# Mutating a minibinder against a CinA family protein

The target is a CinA family protein from Megasphaera.

Target sequence: AEGSCRLYGADIAISTTGIAGPSGGTADKPVGLVYTGMAGPWGPVTHRDVYPGDRREVKERAATRAIYYAVQYLLEYIK

Starting binder: DDDEFHFVLPIYLDNPEKIKKAIAELALEFFEAVFEDDDADEEEKEKIKKKFLREAEELAEPLEEALKKKQ

Modelled complex:
């Protein structure tokens, strides 16, 4: 059987930065604001979201959404 | 002081099982980093971890299926 045809030099770098709270927000950058960045072979993509909930909920939503964005990034390429 | 996290997902476009595993490993890394300083007790953290890992697996299913069809 053919060995793994893996592209280790072709990775997706994933970053998140945001204000989970409970403090630190402003009118322009509210608590719950998270930027999610993807950088990979098909160019950079940035998403801006404001998640409801307390600090823990914001972190949970941001994490789940980051996985979703990574999957969508790959799906876009495959299609 | 903002929360900032960085991760890498290796691309396994020709191997659906490896990409599924890579996403699962990413989800675990994400959970551990995001909840490292959370005050929740161990039972609550385990509940959150299991939910998150299940969600990540479900999110990866369409990608796994698409790759299987392309092979």
């Amino acid at each position: 059987a053919e060995g793994s045809c893996r592209l280790y030099g072709a990775d997706i770098a994933i970053s998140t930065t945001g204000i989970a709270g409970p403090s630190g927000g402003t009118a322009d950058k509210p608590v719950g604001l998270v930027y999610t960045g993807m950088a990979g072979p098909w160019g950079p993509v940035t998403h801006r979201d404001v998640y409801p909930g307390d600090r823990r909920e914001v972190k949970e939503r941001a994490a789940t959404r980051a996985i979703y964005y990574a999957v969508q990034y790959l799906l876009e390429y495959i299609k | 002081d903002d929360d900032e996290f960085h991760f890498v997902l290796p691309i396994y476009l020709d191997n659906p099982e490896k990409i599924k595993k890579a996403i699962a490993e990413l989800a675990l890394e994400f959970f551990e980093a995001v909840f490292e300083d959370d005050d929740a007790d161990e039972e609550e953290k385990e509940k959150i971890k299991k939910k998150f890992l299940r969600e990540a697996e479900e999110l990866a299913e369409p990608l796994e299926e698409a790759l299987k069809k392309k092979q």

All structures and outcomes here are computed predictions, untested by experiment.

## The first helix and its surroundings

The binder's Ile19 rests on the target's Leu74. With alanine in its place, is affinity gained or lost? Gained, by prediction, and this candidate becomes the template for further mutations. Ala19 makes no steady contact, but the binder's Ile23 and Ala27 now reach the target's Val71 and Ile67, perhaps because the helix can settle closer.

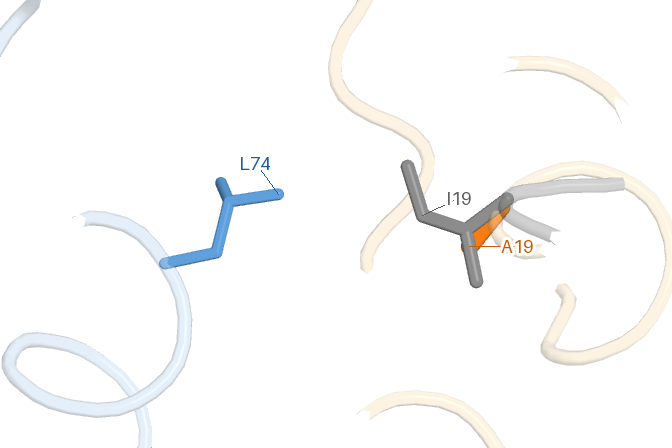
Alanine in place of Ile19 near Leu74, with the old side chain gray, the new orange and target residues blue. Throughout, dashed lines are the polar contacts of just the one model drawn; the text follows the consensus of the predictions, so the two can differ.

Ile23 touches the target's Val71, and Phe35 its Lys59 and Glu60. Would serine and tryptophan, respectively, make a stronger or weaker binder? Far weaker, in the prediction. Neither keeps a steady contact, and the pose shifts. Serine plausibly suits that greasy surface poorly, though tryptophan may share the blame.

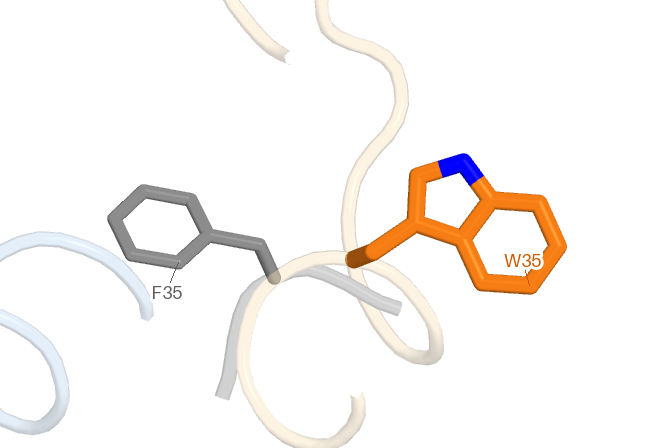
Tryptophan in place of Phe35, the old binder overlaid on the new pose.

Phe30 lies against the target's Thr16, Ala63 and Ala66. Does leucine there weaken or strengthen the association? Neither, as modelled, so the template stays. Leucine meets the target's Ala66 and Ile67, suggesting that this patch needs no aromatic ring.

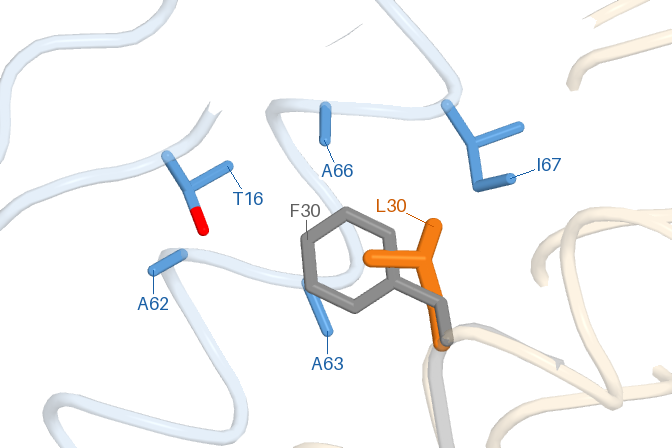
Leucine in place of Phe30, near the target's Thr16, Ala63, Ala66 and Ile67.

Now take aspartate in place of Phe35, tryptophan for Asp37, histidine for Phe52 and isoleucine for Ala56. The originals touch the target's Lys59 and Glu60, Arg55, Ala63 through Ile67's helical turn, and Ile67, respectively. Is the binder stickier? No, predicted to be less sticky. Asp35 pairs with the target's Arg56 but sits near its like-charged Glu60, and the other three lose steady contact, probably adding to the cost.

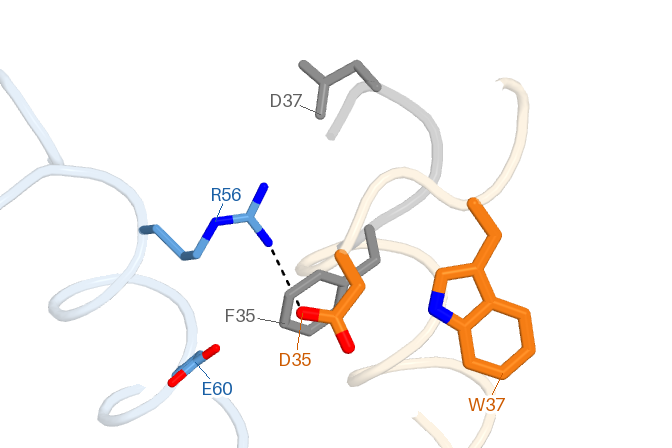
Aspartate in place of Phe35 and tryptophan in place of Asp37, overlaid on the old binder, near the target's Arg56 and Glu60.

Leucine in place of Phe30 returns, with methionine for both Phe35 and the contactless Ala33, and isoleucine for Leu63, which touches the target's Leu74 and Leu75. Does the hold strengthen? Yes, by prediction, giving a new template. Met33 engages the target's Lys59, Ile63 its Val71, Leu75 and Ile78, and Met35 nothing steadily. The pose shifts, with Asp3's backbone now bonding to the target's Ala20 and Gly21. No single mutation can take the credit.

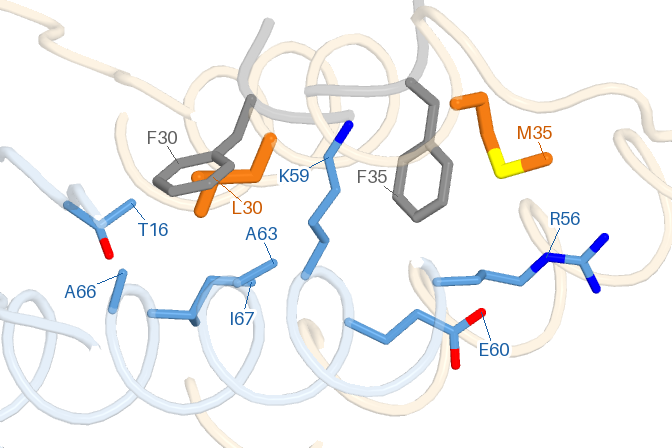
Leucine in place of Phe30 and methionine in place of Phe35, near the target's Lys59, Glu60, Ala63 and Ile67.

## The strand and its neighbors

Leu9 and Ile11 pair through their backbones with the target's Ile14 and Ile12. Is binding enhanced by alanine and leucine, respectively? No, predicted binding is essentially unaltered. Both hydrogen bonds survive, as backbone bonds can, and Leu11's added contacts with the target's Ile12 and Leu74 may offset the smaller alanine.

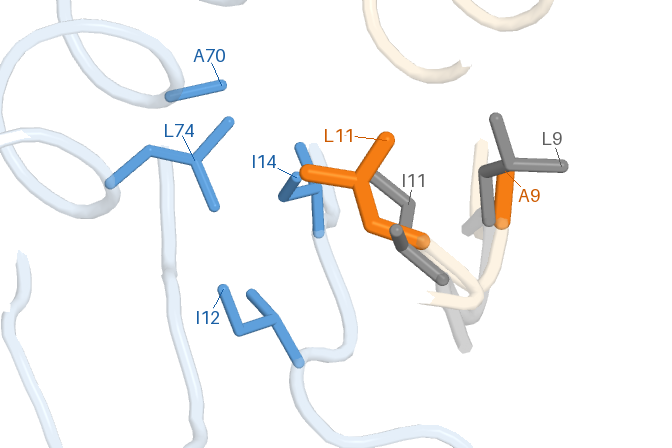
Alanine in place of Leu9 and leucine in place of Ile11, near the target's Ile12, Ile14 and Leu74.

Ile23 now covers the target's Ala70, Val71 and Leu74. Does phenylalanine there gain or lose affinity? Neither, in the model. The pose shifts, yet the ring covers the same residues, so either large hydrophobic side chain seems to serve.

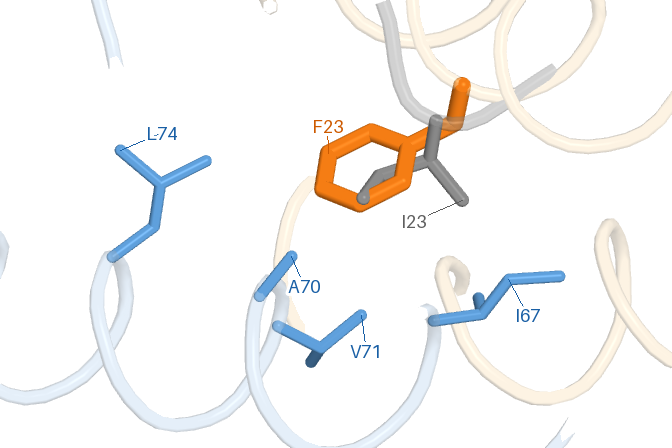
Phenylalanine in place of Ile23, near the target's Ala70, Val71 and Leu74.

Asp14, in the loop after the strand, only grazes the target's Tyr8, Gly9 and Tyr77. Would isoleucine make the binder stronger or weaker? Much weaker, by prediction. Ile14 finds no steady partner, and the binder's nearby Leu13 and Pro16 lose their contacts with the target's Ala10 and Tyr77. Aspartate may help shape this loop.

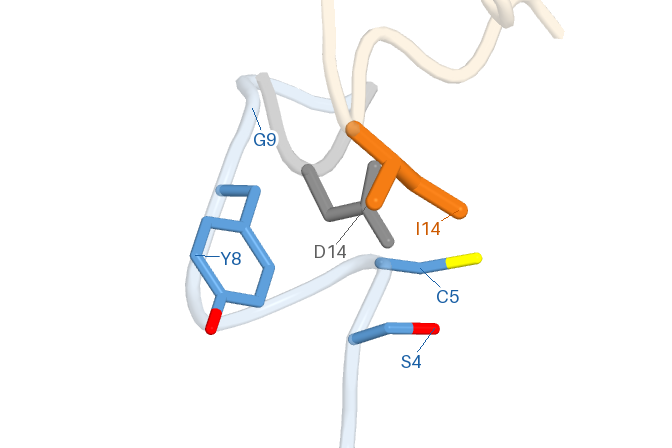
Isoleucine in place of Asp14, near the target's Tyr8 and Gly9.

## Across the helices and loops

Pro16 touches the target's Tyr77, Ala19 grazes its Leu74 and Ile78, Leu30 meets its Ala63 and Ile67, and Glu44 pairs with its Arg56. What do alanine, glycine, phenylalanine and arginine, in that order, do to the association? They weaken it greatly, as modelled. Phe30 still packs, but Ala16 and Gly19 contribute little, and Arg44 faces a like charge. Repulsion and a floppier helix are plausible causes.

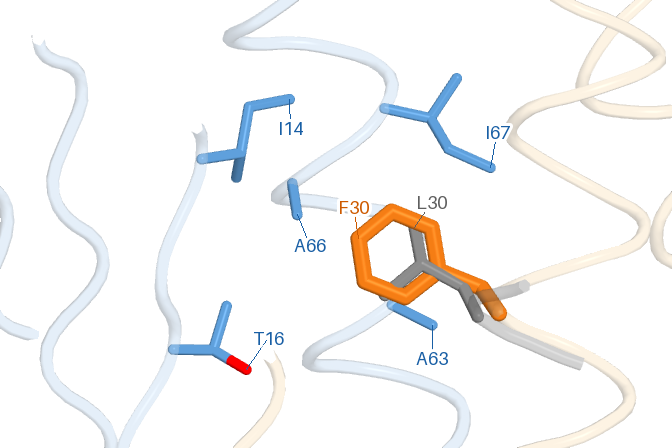
Phenylalanine in place of Leu30, near the target's Ala63, Ala66 and Ile67.

Consider alanine in place of Leu9, serine for Asp14, leucine for Phe52 and alanine for Lys70. Phe52 touches the target's Ala63 and Ile67, and Lys70 its Ile78. Is this candidate stickier? No, predicted to be less so. Ala9 and Leu52 keep their partners, but Ala70 hardly reaches its own. Ser14 bonds to the target's Asp11, while Leu13 and Pro16 again lose contacts, which may implicate the loop.

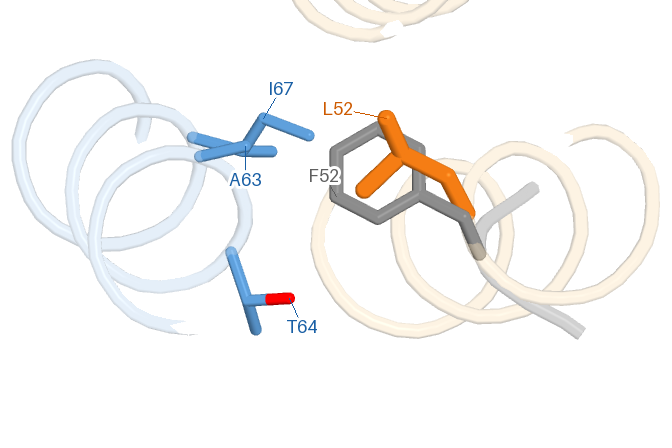
Leucine in place of Phe52, near the target's Ala63, Thr64 and Ile67.

Next come leucine in place of Glu4, glutamine for Tyr12, proline for Leu26 and serine for Asp38. Glu4 makes only glancing contacts; the others meet the target's Asp11, Ile14 and Ile67, and Arg56, respectively. Does the hold strengthen? No, the predicted hold is far weaker. The pose shifts and Leu4 reaches the target's Thr16 and Val34, but Ser38 forms no salt bridge and Pro26 loses its packing. Proline probably also distorts the helix.

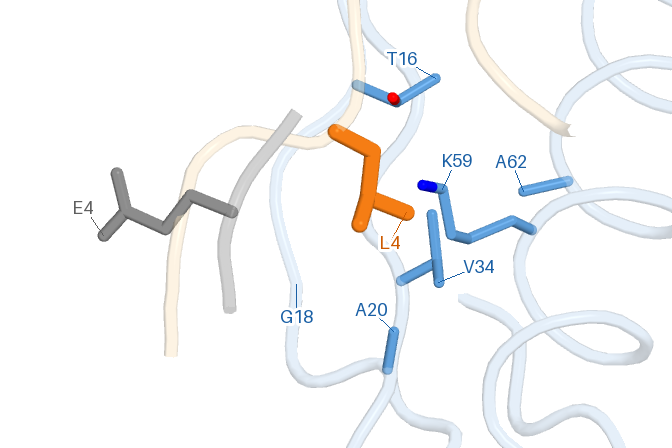
Leucine in place of Glu4, overlaid on the old binder, near the target's Thr16 and Val34.

Glu4 skims the target's Ile19, and Asp37 bridges its Arg55 and Lys59. Is binding enhanced by lysine and asparagine, respectively? No, computed binding is about the same. Lys4 leans on the target's Ile19 and Asn37 hydrogen-bonds with its Arg55, perhaps compensating for the lost salt bridges.

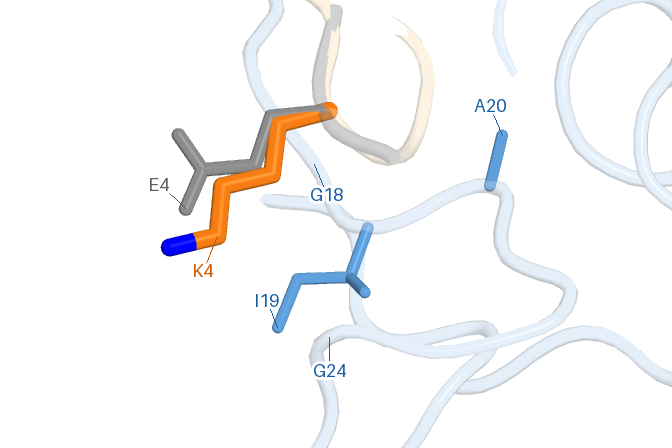
Lysine in place of Glu4, near the target's Gly18, Ile19 and Ala20.

Asp1 has no steady contact, while Leu59 rests on the target's Ile67 and Tyr68. With serine and alanine, respectively, is affinity gained or lost? Gained, by prediction, and the template takes both. Ser1 stays free and Ala59 scarcely touches, but Lys51 and Glu55 now bond with the target's Glu60 and Thr64. Less bulk may let the second helix reseat, though neither mutation is tested alone.

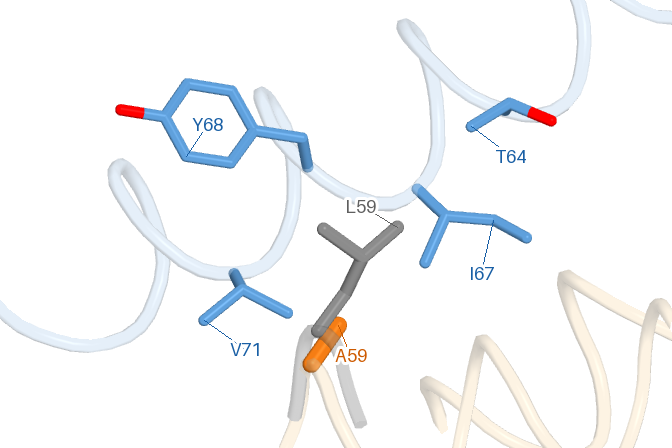
Alanine in place of Leu59, near the target's Thr64, Ile67, Tyr68 and Val71.

Val8 grazes the target's strand, Leu30 packs as before, Met33 holds the target's Lys59, and Asp37 has its two salt bridges. Would alanine, valine, alanine and tyrosine, in that order, make a stronger or weaker binder? Far weaker, in the model. The pose shifts; Ala8 meets the target's Asp11 and Val30 keeps its partners, but Ala33 and Tyr37 lose theirs, a likely cause.

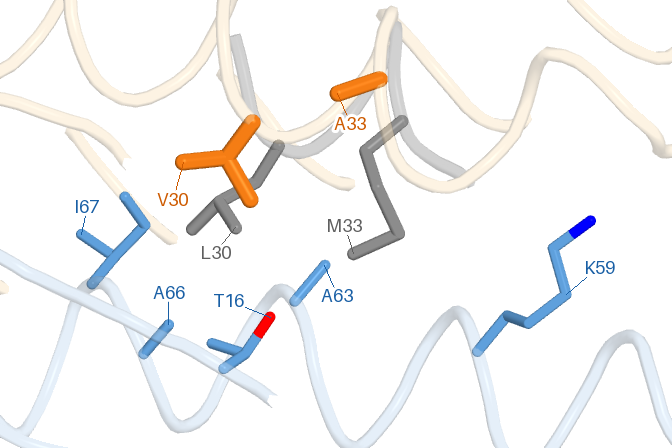
Valine in place of Leu30 and alanine in place of Met33, near the target's Lys59, Ala63 and Ile67.

## Around the target's arginines

Asp3 nestles against the target's Ala20 to Gly24 loop and Arg55, while Asp14 brushes its Tyr77. Do asparagine and serine, respectively, weaken or strengthen the association? They weaken it, by prediction. Asn3 keeps every contact and Ser14 has no steady one, so contacts explain little.

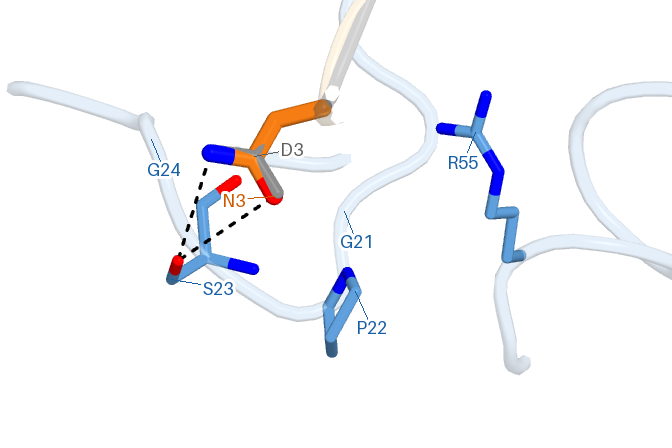
Asparagine in place of Asp3, near the target's Gly21, Ser23 and Arg55.

Keep that asparagine in place of Asp3, but pair it with glutamate in place of Ile48, which lies on the target's Arg56. Is the binder stickier? No, less sticky, as modelled. Glu48 hardly touches the arginine, and the salt bridges of Glu44 and Lys51 disappear. Isoleucine's nonpolar packing may matter more than another charge.

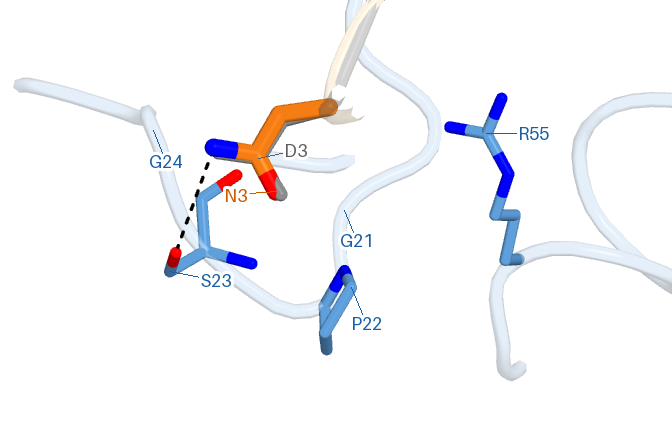
Asparagine in place of Asp3, beside the target's Ser23, Gly24 and Arg55.

Asp38 forms a salt bridge with the target's Arg56. Does glutamate in place of both Asp38 and Ile48 strengthen the hold? No, predicted binding weakens. Glu38 merely packs on the arginine, and although Glu36 gains a salt bridge with the target's Lys59, those of Glu44 and Lys51 vanish again, casting suspicion on Glu48.

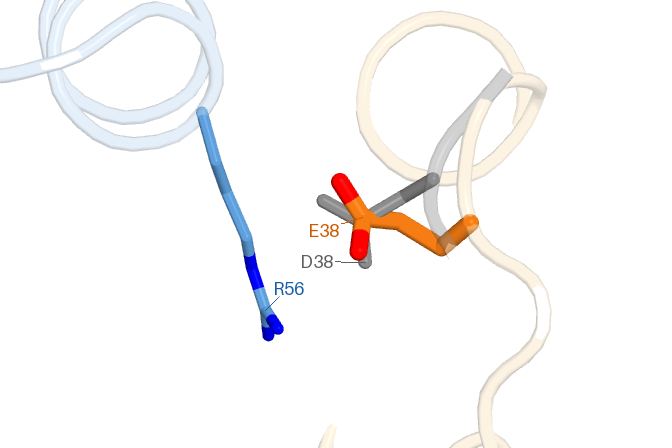
Glutamate in place of Asp38, beside the target's Arg56.

## What the target wants

The best design, predicted to bind far better than the start, carries Ser1, Ala19, Leu30, Met33, Met35, Ala59 and Ile63.

Final sequence: SDDEFHFVLPIYLDNPEKAKKAIAELALELFEMVMEDDDADEEEKEKIKKKFLREAEEAAEPIEEALKKKQ

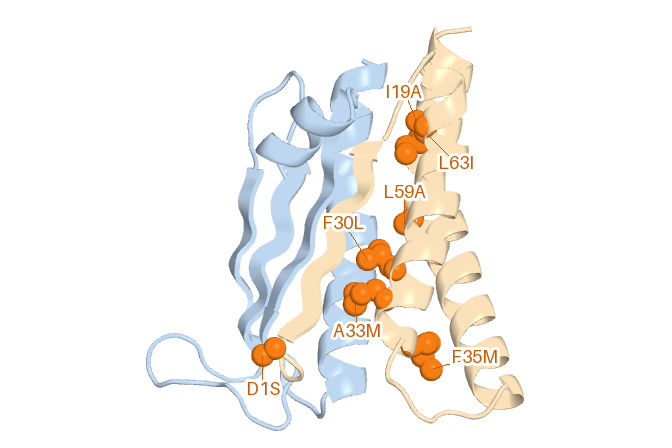
The final complex, target pale blue and binder pale orange, with changed side chains as orange spheres.

The predictions favor a binder strand whose Phe5, Phe7, Leu9 and Ile11 pair through the backbone with the target's strand from Gly18 to Ile12, with Asp3 against the adjoining loop. They favor hydrophobic side chains at binder positions 23, 26, 30, 52 and 63 along the target's helix from Ala63 to Ile78, and small alanines at 19 and 59. The target's basic Arg55, Arg56 and Lys59 suit the binder's acidic Asp37, Asp38 and Glu44, supported by nonpolar Met33 and Ile48.

They clearly disfavor isoleucine in place of Asp14. On less certain evidence from combined mutations, they also argue against serine at 14 or 23, proline at 26, aromatics at 37, arginine at 44 and glutamate at 48.